# Mutating a nanobody against ribosomal protein S17e

The binder covers a surface of helices, strands and loops on the 30S ribosomal protein S17e from Chitinophagaceae. The target sequence may represent just one domain of the protein.

Target: MAYFIVTVKENKAGAKRRRKLVVVSRGKPEAMVSIQDMCRGTGFIPDYKTVNEITPHRYFKVVGALLGRTVNQSAA

Starting nanobody: QVQLQESGGGLVQAGGSLRLSCAASGRTDSIDVLGWFRKAPGKEREFVAAIISDNGKTYYADSVKGRFAFSRDNAKNTVYLQMNSLKPEDTAVYYCVAIFFPSGGGLLYNGRVYWGQGTQVTVSS

The two are predicted to dock like this:
Amino acid sequence: MAYFIVTVKENKAGAKRRRKLVVVSRGKPEAMVSIQDMCRGTGFIPDYKTVNEITPHRYFKVVGALLGRTVNQSAA
Amino acid sequence: QVQLQESGGGLVQAGGSLRLSCAASGRTDSIDVLGWFRKAPGKEREFVAAIISDNGKTYYADSVKGRFAFSRDNAKNTVYLQMNSLKPEDTAVYYCVAIFFPSGGGLLYNGRVYWGQGTQVTVSS
């Protein structure tokens, strides 16, 4: 398994928000598909030129930051 | 479904040690990452330490390297965090976290992360 990061941009008039997403997949082609699916219907568009392989250390650091913004996520 | 139960938190003087435990139960056979995150007042949640089941490697945040040691008891589905040389900056609620990696198809990441209830660690100066 390999770890990838991507920058996504909010798709609306005047929108300036950017966000990083991380994915785990077998390789970059599979990561590209996963990123597309993750963004579908969210109002964010991936910047595919920013898709890069990253270390597990960076993956965990980003996960912490992302999940901190969605606190109280519980199993259902 | 997975349940995570933390224990071992408490009050300790700077320079002291504590050992946190996290017992996982339920659907534990497919956990991809088991680890520790922490939340201090006024700060974002941050990664502390984790093990990846695939390769058995352990990863640490830079702020805790050399002071904290992660270990695992596979027979009991339990992970431990030995915390040495504690500093007031380590004061936080520590959460055990289980991560299930998405299969193909781009599942929303947040739906695959499970948190324990947390255990408070307070380091006095």
């Amino acid at each position: 398994m390999a770890y990838f990061i991507v920058t996504v941009k909010e798709n609306k008039a005047g929108a300036k928000r950017r966000r990083k997403l991380v994915v785990v997949s077998r390789g970059k082609p599979e990561a590209m598909v996963s990123i597309q699916d993750m963004c579908r219907g969210t109002g964010f568009i991936p910047d595919y030129k920013t898709v890069n392989e990253i270390t597990p250390h960076r993956y965990f650091k980003v996960v912490g930051a992302l999940l901190g913004r969605t606190v109280n996520q519980s199993a259902a | 479904q997975v349940q995570l139960q933390e224990s071992g938190g408490g009050l300790v003087q700077a320079g002291g040690s504590l050992r946190l435990s996290c017992a996982a139960s339920g659907r534990t056979d497919s956990i991809d990452v088991l680890g520790w995150f922490r939340k201090a007042p006024g700060k974002e949640r941050e990664f502390v330490a984790a093990i990846i089941s695939d390769n058995g490697k352990t990863y640490y945040a830079d702020s805790v390297k050399g002071r904290f040691a992660f270990s695992r008891d596979n027979a009991k589905n339990t992970v431990y965090l030995q915390m040495n040389s504690l500093k007031p900056e380590d004061t936080a609620v520590y959460y055990c976290v289980a991560i299930f990696f998405p299969s193909g198809g781009g599942l929303l990441y947040n739906g695959r992360v499970y948190w324990g209830q947390g255990t408070q660690v307070t380091v006095s100066s």

Every structure and outcome here comes from prediction, and none has been tested experimentally. Residues are numbered sequentially along each chain, without an antibody numbering scheme.

At the start, the binder's Val33, Phe47, Ala50, Ile52 and Tyr59 gather around target Phe60. In the binder's CDR3 loop, Phe101 lies against target Tyr3, Val24 and Tyr59, and Val113 against target Leu67. Each step mutates the working design, meaning the best so far, and is compared with it.

## Step 1: Val113 to Tyr

Does Val113 to Tyr strengthen or weaken the complex?

Result: It is predicted to strengthen it. Where valine touched target Leu67, tyrosine rests on target Val63 and hydrogen-bonds to target Tyr59. Its longer reach and hydroxyl group probably suit this partly polar spot. Binder Tyr109 picks up the Leu67 contact, and Tyr113 joins the working design.

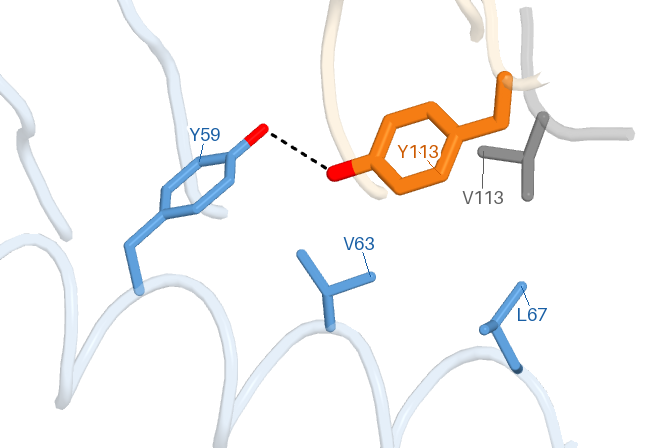
Val113 to Tyr beside target Tyr59, Val63 and Leu67, with the old side chain gray, the new one orange and target residues blue. Only one of the repeated predictions is pictured each time, with dashes for its possible hydrogen bonds; only those that persist from model to model count as bonds in the text.

## Step 2: Gly106 to Ile and Leu108 to Met

Are Gly106 to Ile and Leu108 to Met likely to strengthen binding?

Result: No, they are predicted to weaken it. In CDR3, position 106 only grazes target Met38, before and after. Met108 keeps leucine's backbone hydrogen bond with target Val22 and its contact with Leu66, but trades Val71 for Leu21. Either mutation could be responsible, and neither is kept.

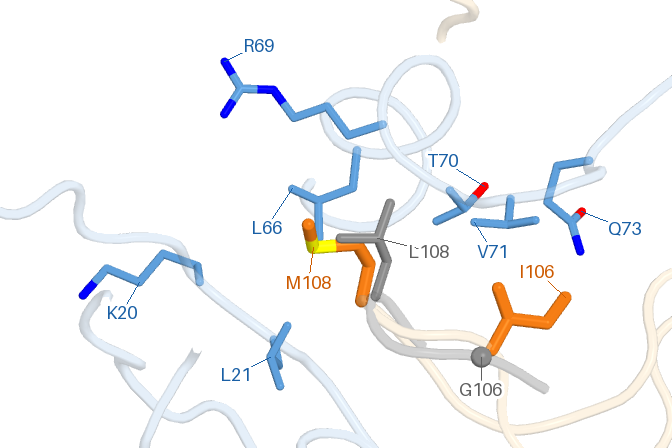
Leu108 to Met and Gly106 to Ile, near target Leu21, Leu66 and Val71.

## Step 3: Tyr59 to Met and Asn110 to Ile

Should binder Tyr59 to Met and Asn110 to Ile go into the affinity-maturation round?

Result: No, they seem to undermine predicted binding badly, and the binder cannot be placed reliably. Its CDR2 Tyr59 lay against target Pro56. Its CDR3 Asn110 touched target Val23 and hydrogen-bonded to the Val24 backbone. Isoleucine has no polar side chain for such a bond, which may contribute.

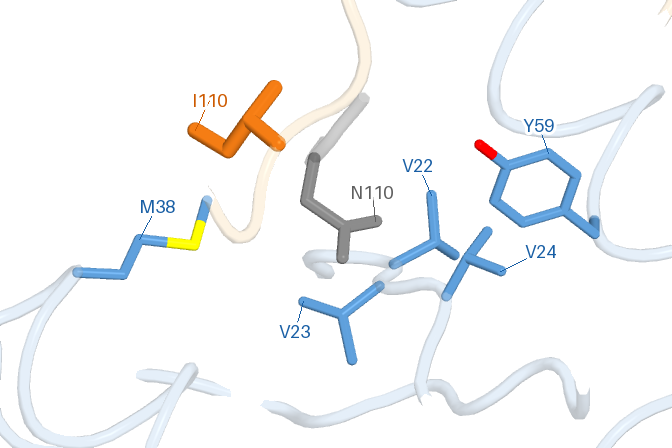
Asn110 to Ile, near target Val23, Val24 and Tyr59.

## Step 4: Phe101 to Leu and Leu108 to Ile

Are Phe101 to Leu and Leu108 to Ile favourable or unfavourable for binding?

Result: Strongly unfavourable, by prediction, with no trustworthy arrangement of the complex. Phe101 sat against target Val24 and Tyr59, and Leu108 against target Leu66 and Val71. Both replacements are hydrophobic, so shape probably matters as well, though this pair cannot show at which position.

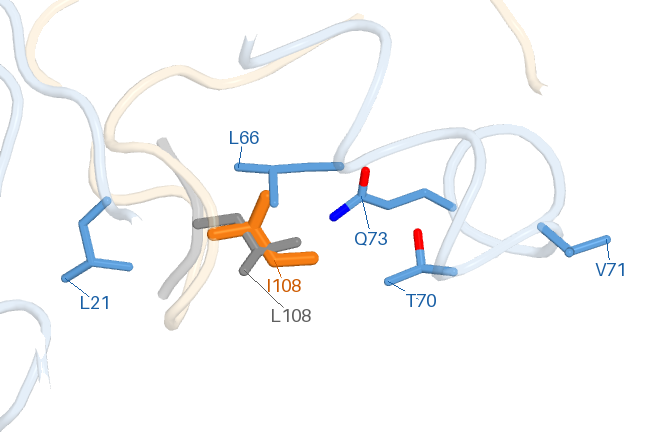
Leu108 to Ile, near target Leu21, Leu66 and Val71.

## Step 5: Asn110 to Leu and Tyr113 to Gln

How do Asn110 to Leu and Tyr113 to Gln rate as modifications to binding?

Result: Harmful, the prediction suggests, and the binder's position becomes uncertain. Leucine cannot supply asparagine's side-chain hydrogen bonding near target Val24, and glutamine lacks the ring that covered target Val63. Either loss might explain the decline.

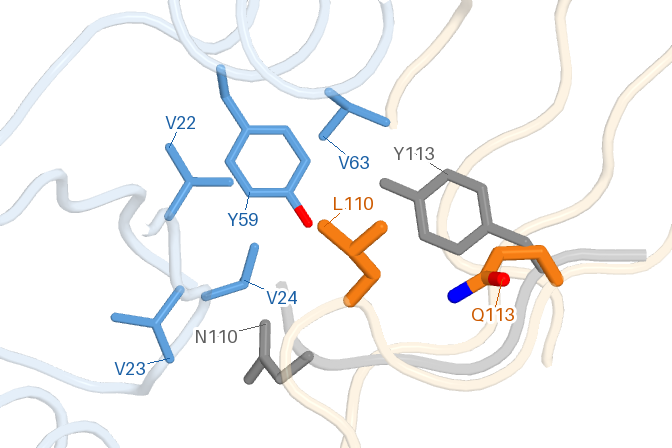
Asn110 to Leu and Tyr113 to Gln, laid onto the earlier design's pose near target Val24, Tyr59 and Val63.

## Step 6: Phe101 to Ile

What would you expect Phe101 to Ile to do to binding strength?

Result: It is expected to weaken it greatly, leaving no dependable binding mode. This time the mutation stands alone. A compact, branched side chain probably cannot replace the flat ring against target Val24 and Tyr59.

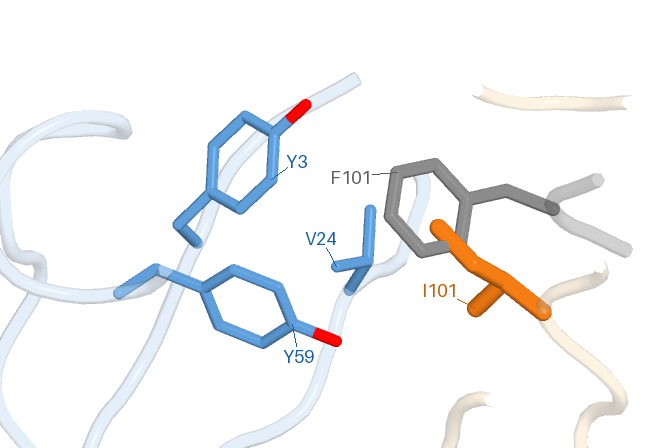
Phe101 to Ile, near target Tyr3, Val24 and Tyr59.

## Step 7: Phe101 to Val

Does Phe101 to Val strengthen or weaken the complex?

Result: It weakens the modelled complex sharply, and the docking is again unreliable. Valine is smaller than isoleucine and presumably also fails to span target Val24 and Tyr59.

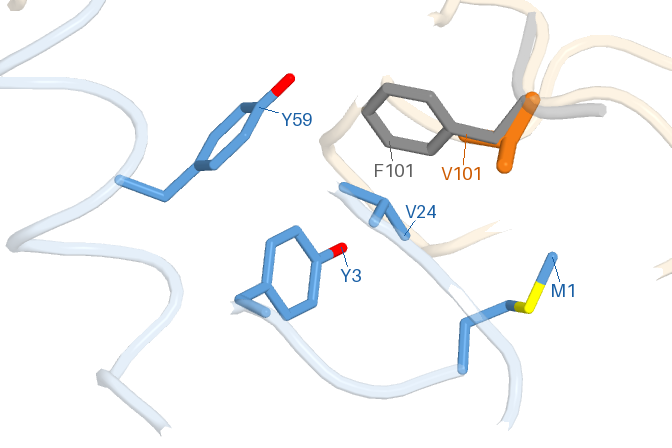
Phe101 to Val, laid onto the earlier design's pose near target Tyr3, Val24 and Tyr59.

## Step 8: Phe101 to Leu

Is Phe101 to Leu, by itself, likely to strengthen binding?

Result: No, predicted binding is far weaker, with no credible placement. This mutation is therefore enough to account for step 4. Leucine branches farther from the backbone than isoleucine or valine, so their shared problem beside target Val24 and Tyr59 is probably the missing aromatic ring.

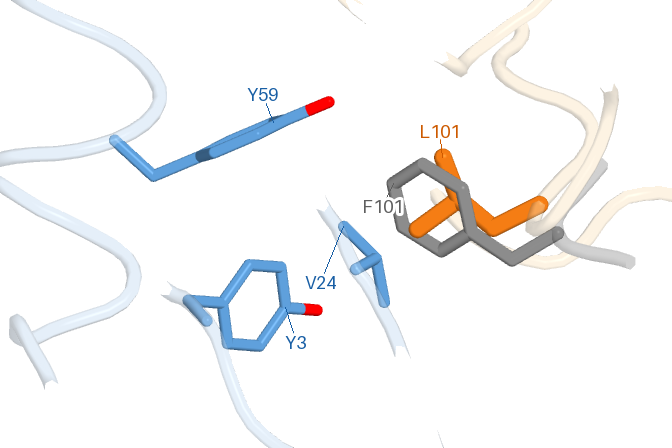
Phe101 to Leu, near target Tyr3, Val24 and Tyr59.

## Step 9: Phe101 to Ile and Leu107 to Ile

Should Phe101 to Ile and Leu107 to Ile go forward to affinity maturation?

Result: No, they appear to undermine computed binding. The pair removes the ring at 101 and reshapes the CDR3 side chain that touched target Thr42. The decline is milder than with Ile101 alone, but without a reliable pose the contacts cannot say why.

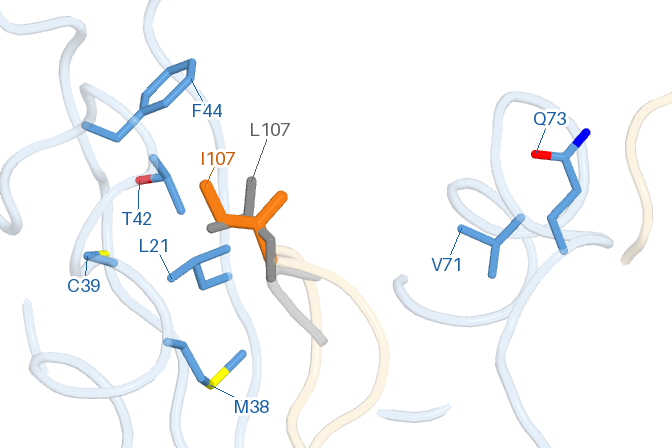
Leu107 to Ile, near target Met38, Thr42 and Phe44.

## Step 10: Gly106 to Ser and Leu108 to Ala

Are Gly106 to Ser and Leu108 to Ala favourable or unfavourable?

Result: Unfavourable for predicted binding. Ser106, like glycine, merely brushes target Met38. Ala108 retains the backbone bond with target Val22 and touches Leu66, but no longer reaches Val71. That lost packing may outweigh new contacts elsewhere, such as binder Leu107 with target Phe44, although the serine could also be at fault.

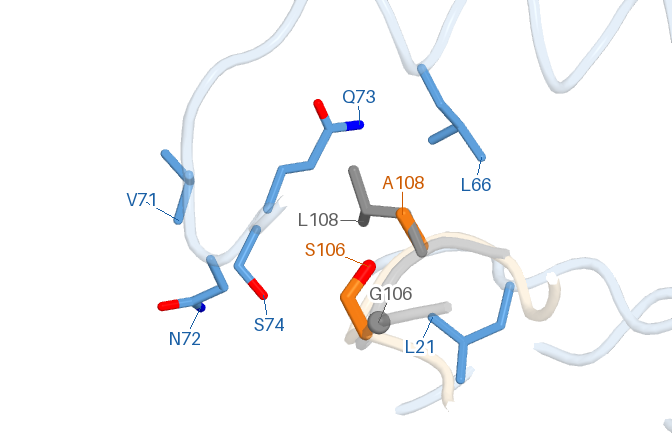
Leu108 to Ala and Gly106 to Ser, near target Leu21, Leu66 and Val71.

## Step 11: Leu108 to Thr and Tyr113 to Arg

How do Leu108 to Thr and Tyr113 to Arg rate as changes to binding?

Result: Very harmful, according to the prediction, which finds no convincing fit. Threonine offers target Leu66 and Val71 less hydrophobic surface, while arginine brings a charge to the position beside target Val63. Both are plausible liabilities.

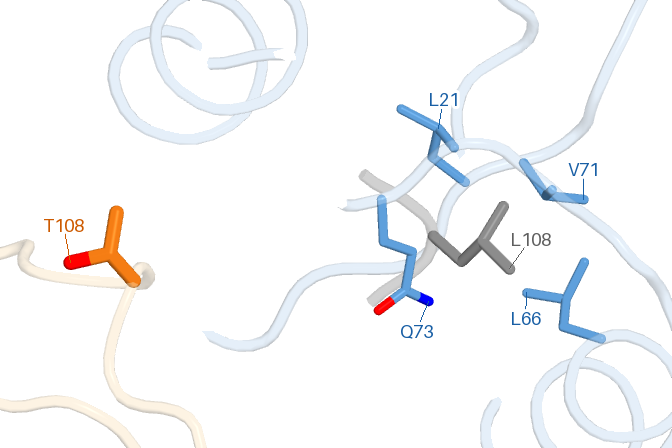
Leu108 to Thr, laid onto the earlier design's pose near target Leu66 and Val71.

## Step 12: Tyr59 to Asp and Tyr113 to Lys

What should binder Tyr59 to Asp and Tyr113 to Lys do to binding strength?

Result: They are expected to reduce it greatly, and the binder's placement is in doubt. Charged groups replace the rings that lay on target Pro56 and Val63. Burying charges against such nonpolar side chains is usually costly, though the two effects cannot be separated here.

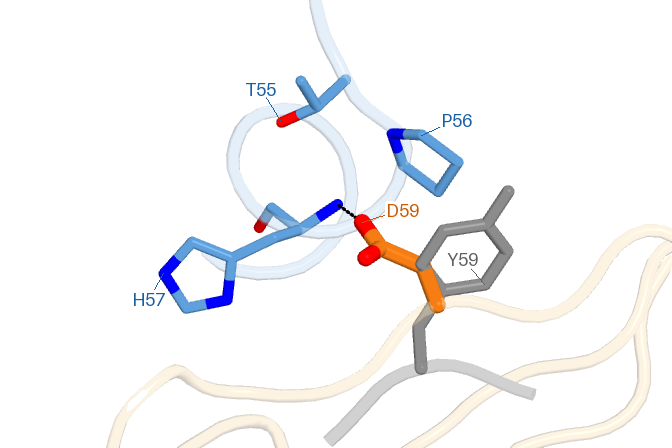
Binder Tyr59 to Asp, near target Thr55, Pro56 and His57.

## Step 13: Phe101 to Tyr and Leu108 to Asn

Do Phe101 to Tyr and Leu108 to Asn strengthen or weaken the complex?

Result: They are predicted to weaken it. Tyr101 stays on target Val24 and hydrogen-bonds to Tyr3, but leaves target Tyr59. Asn108 only skims target Lys20, Leu21 and Met38, giving up leucine's packing and its backbone bond with Val22. Binder Asn110 also loses its bond to target Val24. The contacts point toward position 108, but neither mutation is tested alone.

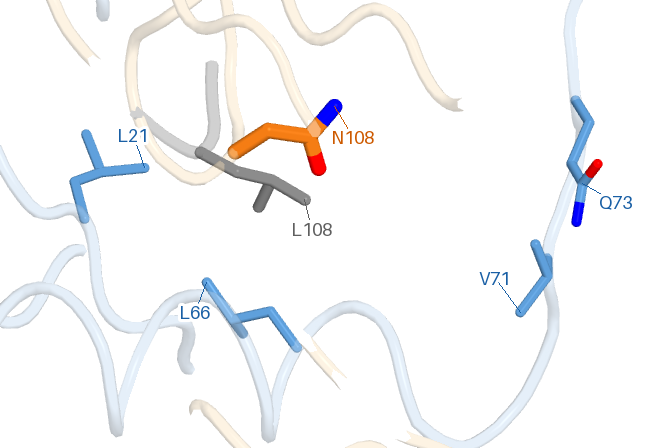
Leu108 to Asn, near target Leu21, Leu66 and Val71.

## Step 14: Ile52 to Leu and Leu107 to Arg

Are Ile52 to Leu and Leu107 to Arg likely to strengthen binding?

Result: Yes, predicted binding improves. In CDR2, Ile52 touched target Phe60, whereas Leu52 also reaches Tyr3 and Pro56. Arg107 keeps the contact with target Thr42 and adds hydrogen bonds to the Met38 and Arg40 backbone, a natural role for a long donor side chain. Either mutation may drive the gain, and both enter the working design.

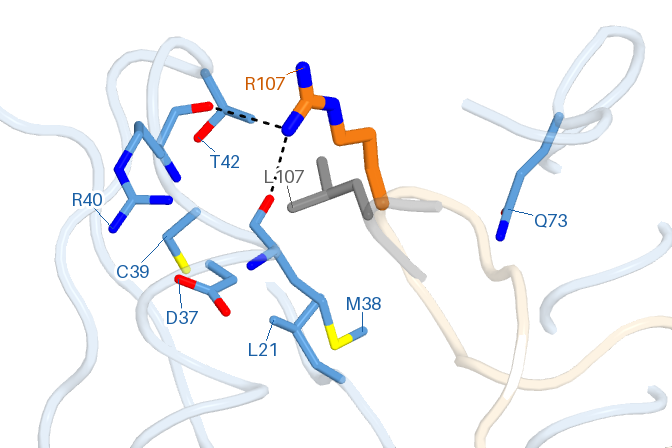
Leu107 to Arg, near target Met38, Arg40 and Thr42.

## Step 15: Pro102 to Thr and Gly105 to Arg

Should Pro102 to Thr and Gly105 to Arg go into the affinity-maturation round?

Result: Yes, they seem to boost predicted binding greatly. In CDR3, Thr102 gives up proline's contact with target Met1. Gly105 had no lasting partner, but Arg105 forms a salt bridge with target Asp37, despite the like charge of target Arg40 nearby.

The loop's other contacts shift too. Gly106 now makes backbone hydrogen bonds with target Met38 and Val71, Phe101 trades target Tyr59 for Tyr3, and Arg107 loses its bond to target Arg40. The salt bridge is an attractive explanation, but removing proline may also help the loop settle. Both mutations are kept.

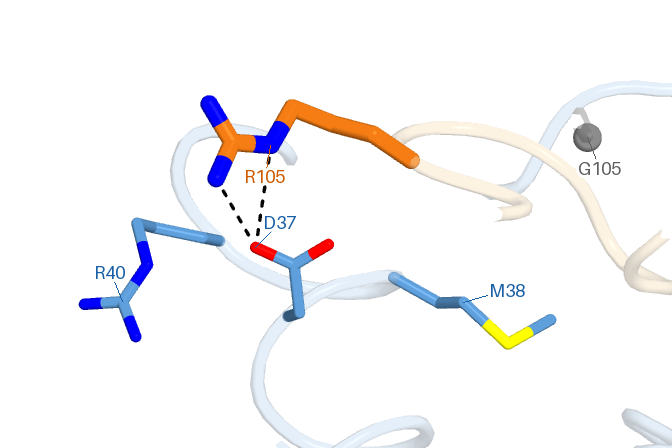
Gly105 to Arg near target Asp37, Met38 and Arg40, with the old binder laid onto the new pose.

## Step 16: Gly106 to Gln

Is Gly106 to Gln favourable or unfavourable for binding?

Result: Strongly unfavourable in the modelled complex. Glycine's backbone bonds with target Met38 and Val71 disappear, leaving glutamine in only glancing contact with Met38. Binder Leu108 also loses target Arg19, Arg69 and Thr70. The loop probably needs glycine's small size or backbone freedom here, so Gly106 stays.

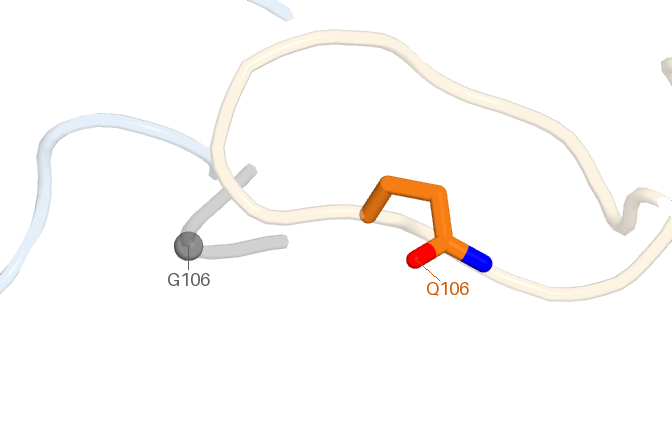
Gly106 to Gln, with the old binder laid onto the new pose and no target residue close enough to be drawn.

## What this target wants from a binder

The best design is the one from step 15, carrying Leu52, Thr102, Arg105, Arg107 and Tyr113. Its predicted binding is far better than the starting nanobody's, and its interface is modelled with confidence.

Final design: QVQLQESGGGLVQAGGSLRLSCAASGRTDSIDVLGWFRKAPGKEREFVAAILSDNGKTYYADSVKGRFAFSRDNAKNTVYLQMNSLKPEDTAVYYCVAIFFTSGRGRLYNGRYYWGQGTQVTVSS

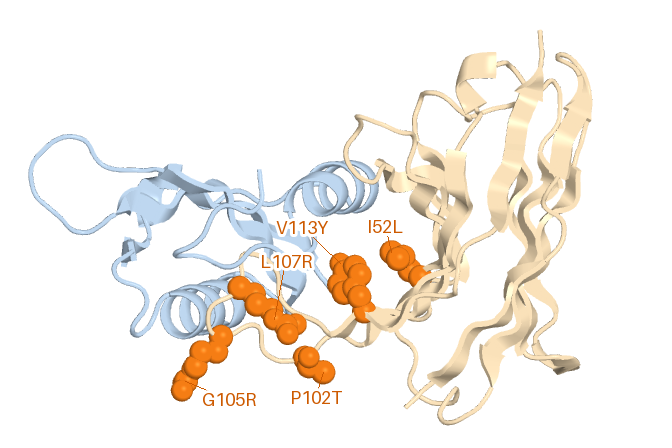
The whole final complex, with the target pale blue, the binder pale orange and side chains that differ from the start as orange spheres.

The predictions favor hydrophobic cover over the target's helical face. Binder Val33, Phe47, Ala50 and Leu52 surround target Phe60, and binder Tyr59 rests on target Pro56. Binder Phe37, Tyr109, Tyr113 and Trp115 meet target Leu67. Tyrosine outperforms valine at 113, although its early hydrogen bond to target Tyr59 is absent from the final contacts.

In CDR3, they favor an aromatic ring at 101 against target Tyr3 and Val24, and glycine at 106. Leu108 fits against target Leu66 and Val71 while bonding to the Val22 backbone, and Asn110 bonds to the target's Val24 backbone. A positive charge at 105 complements target Asp37, though it is only tested together with Thr102.

The clearest things to avoid are aliphatic replacements for binder Phe101 and glutamine at 106. The predictions also disfavor replacing binder Tyr59, Leu108 or Asn110, and putting Gln, Arg or Lys at 113, but that evidence comes entirely from paired mutations.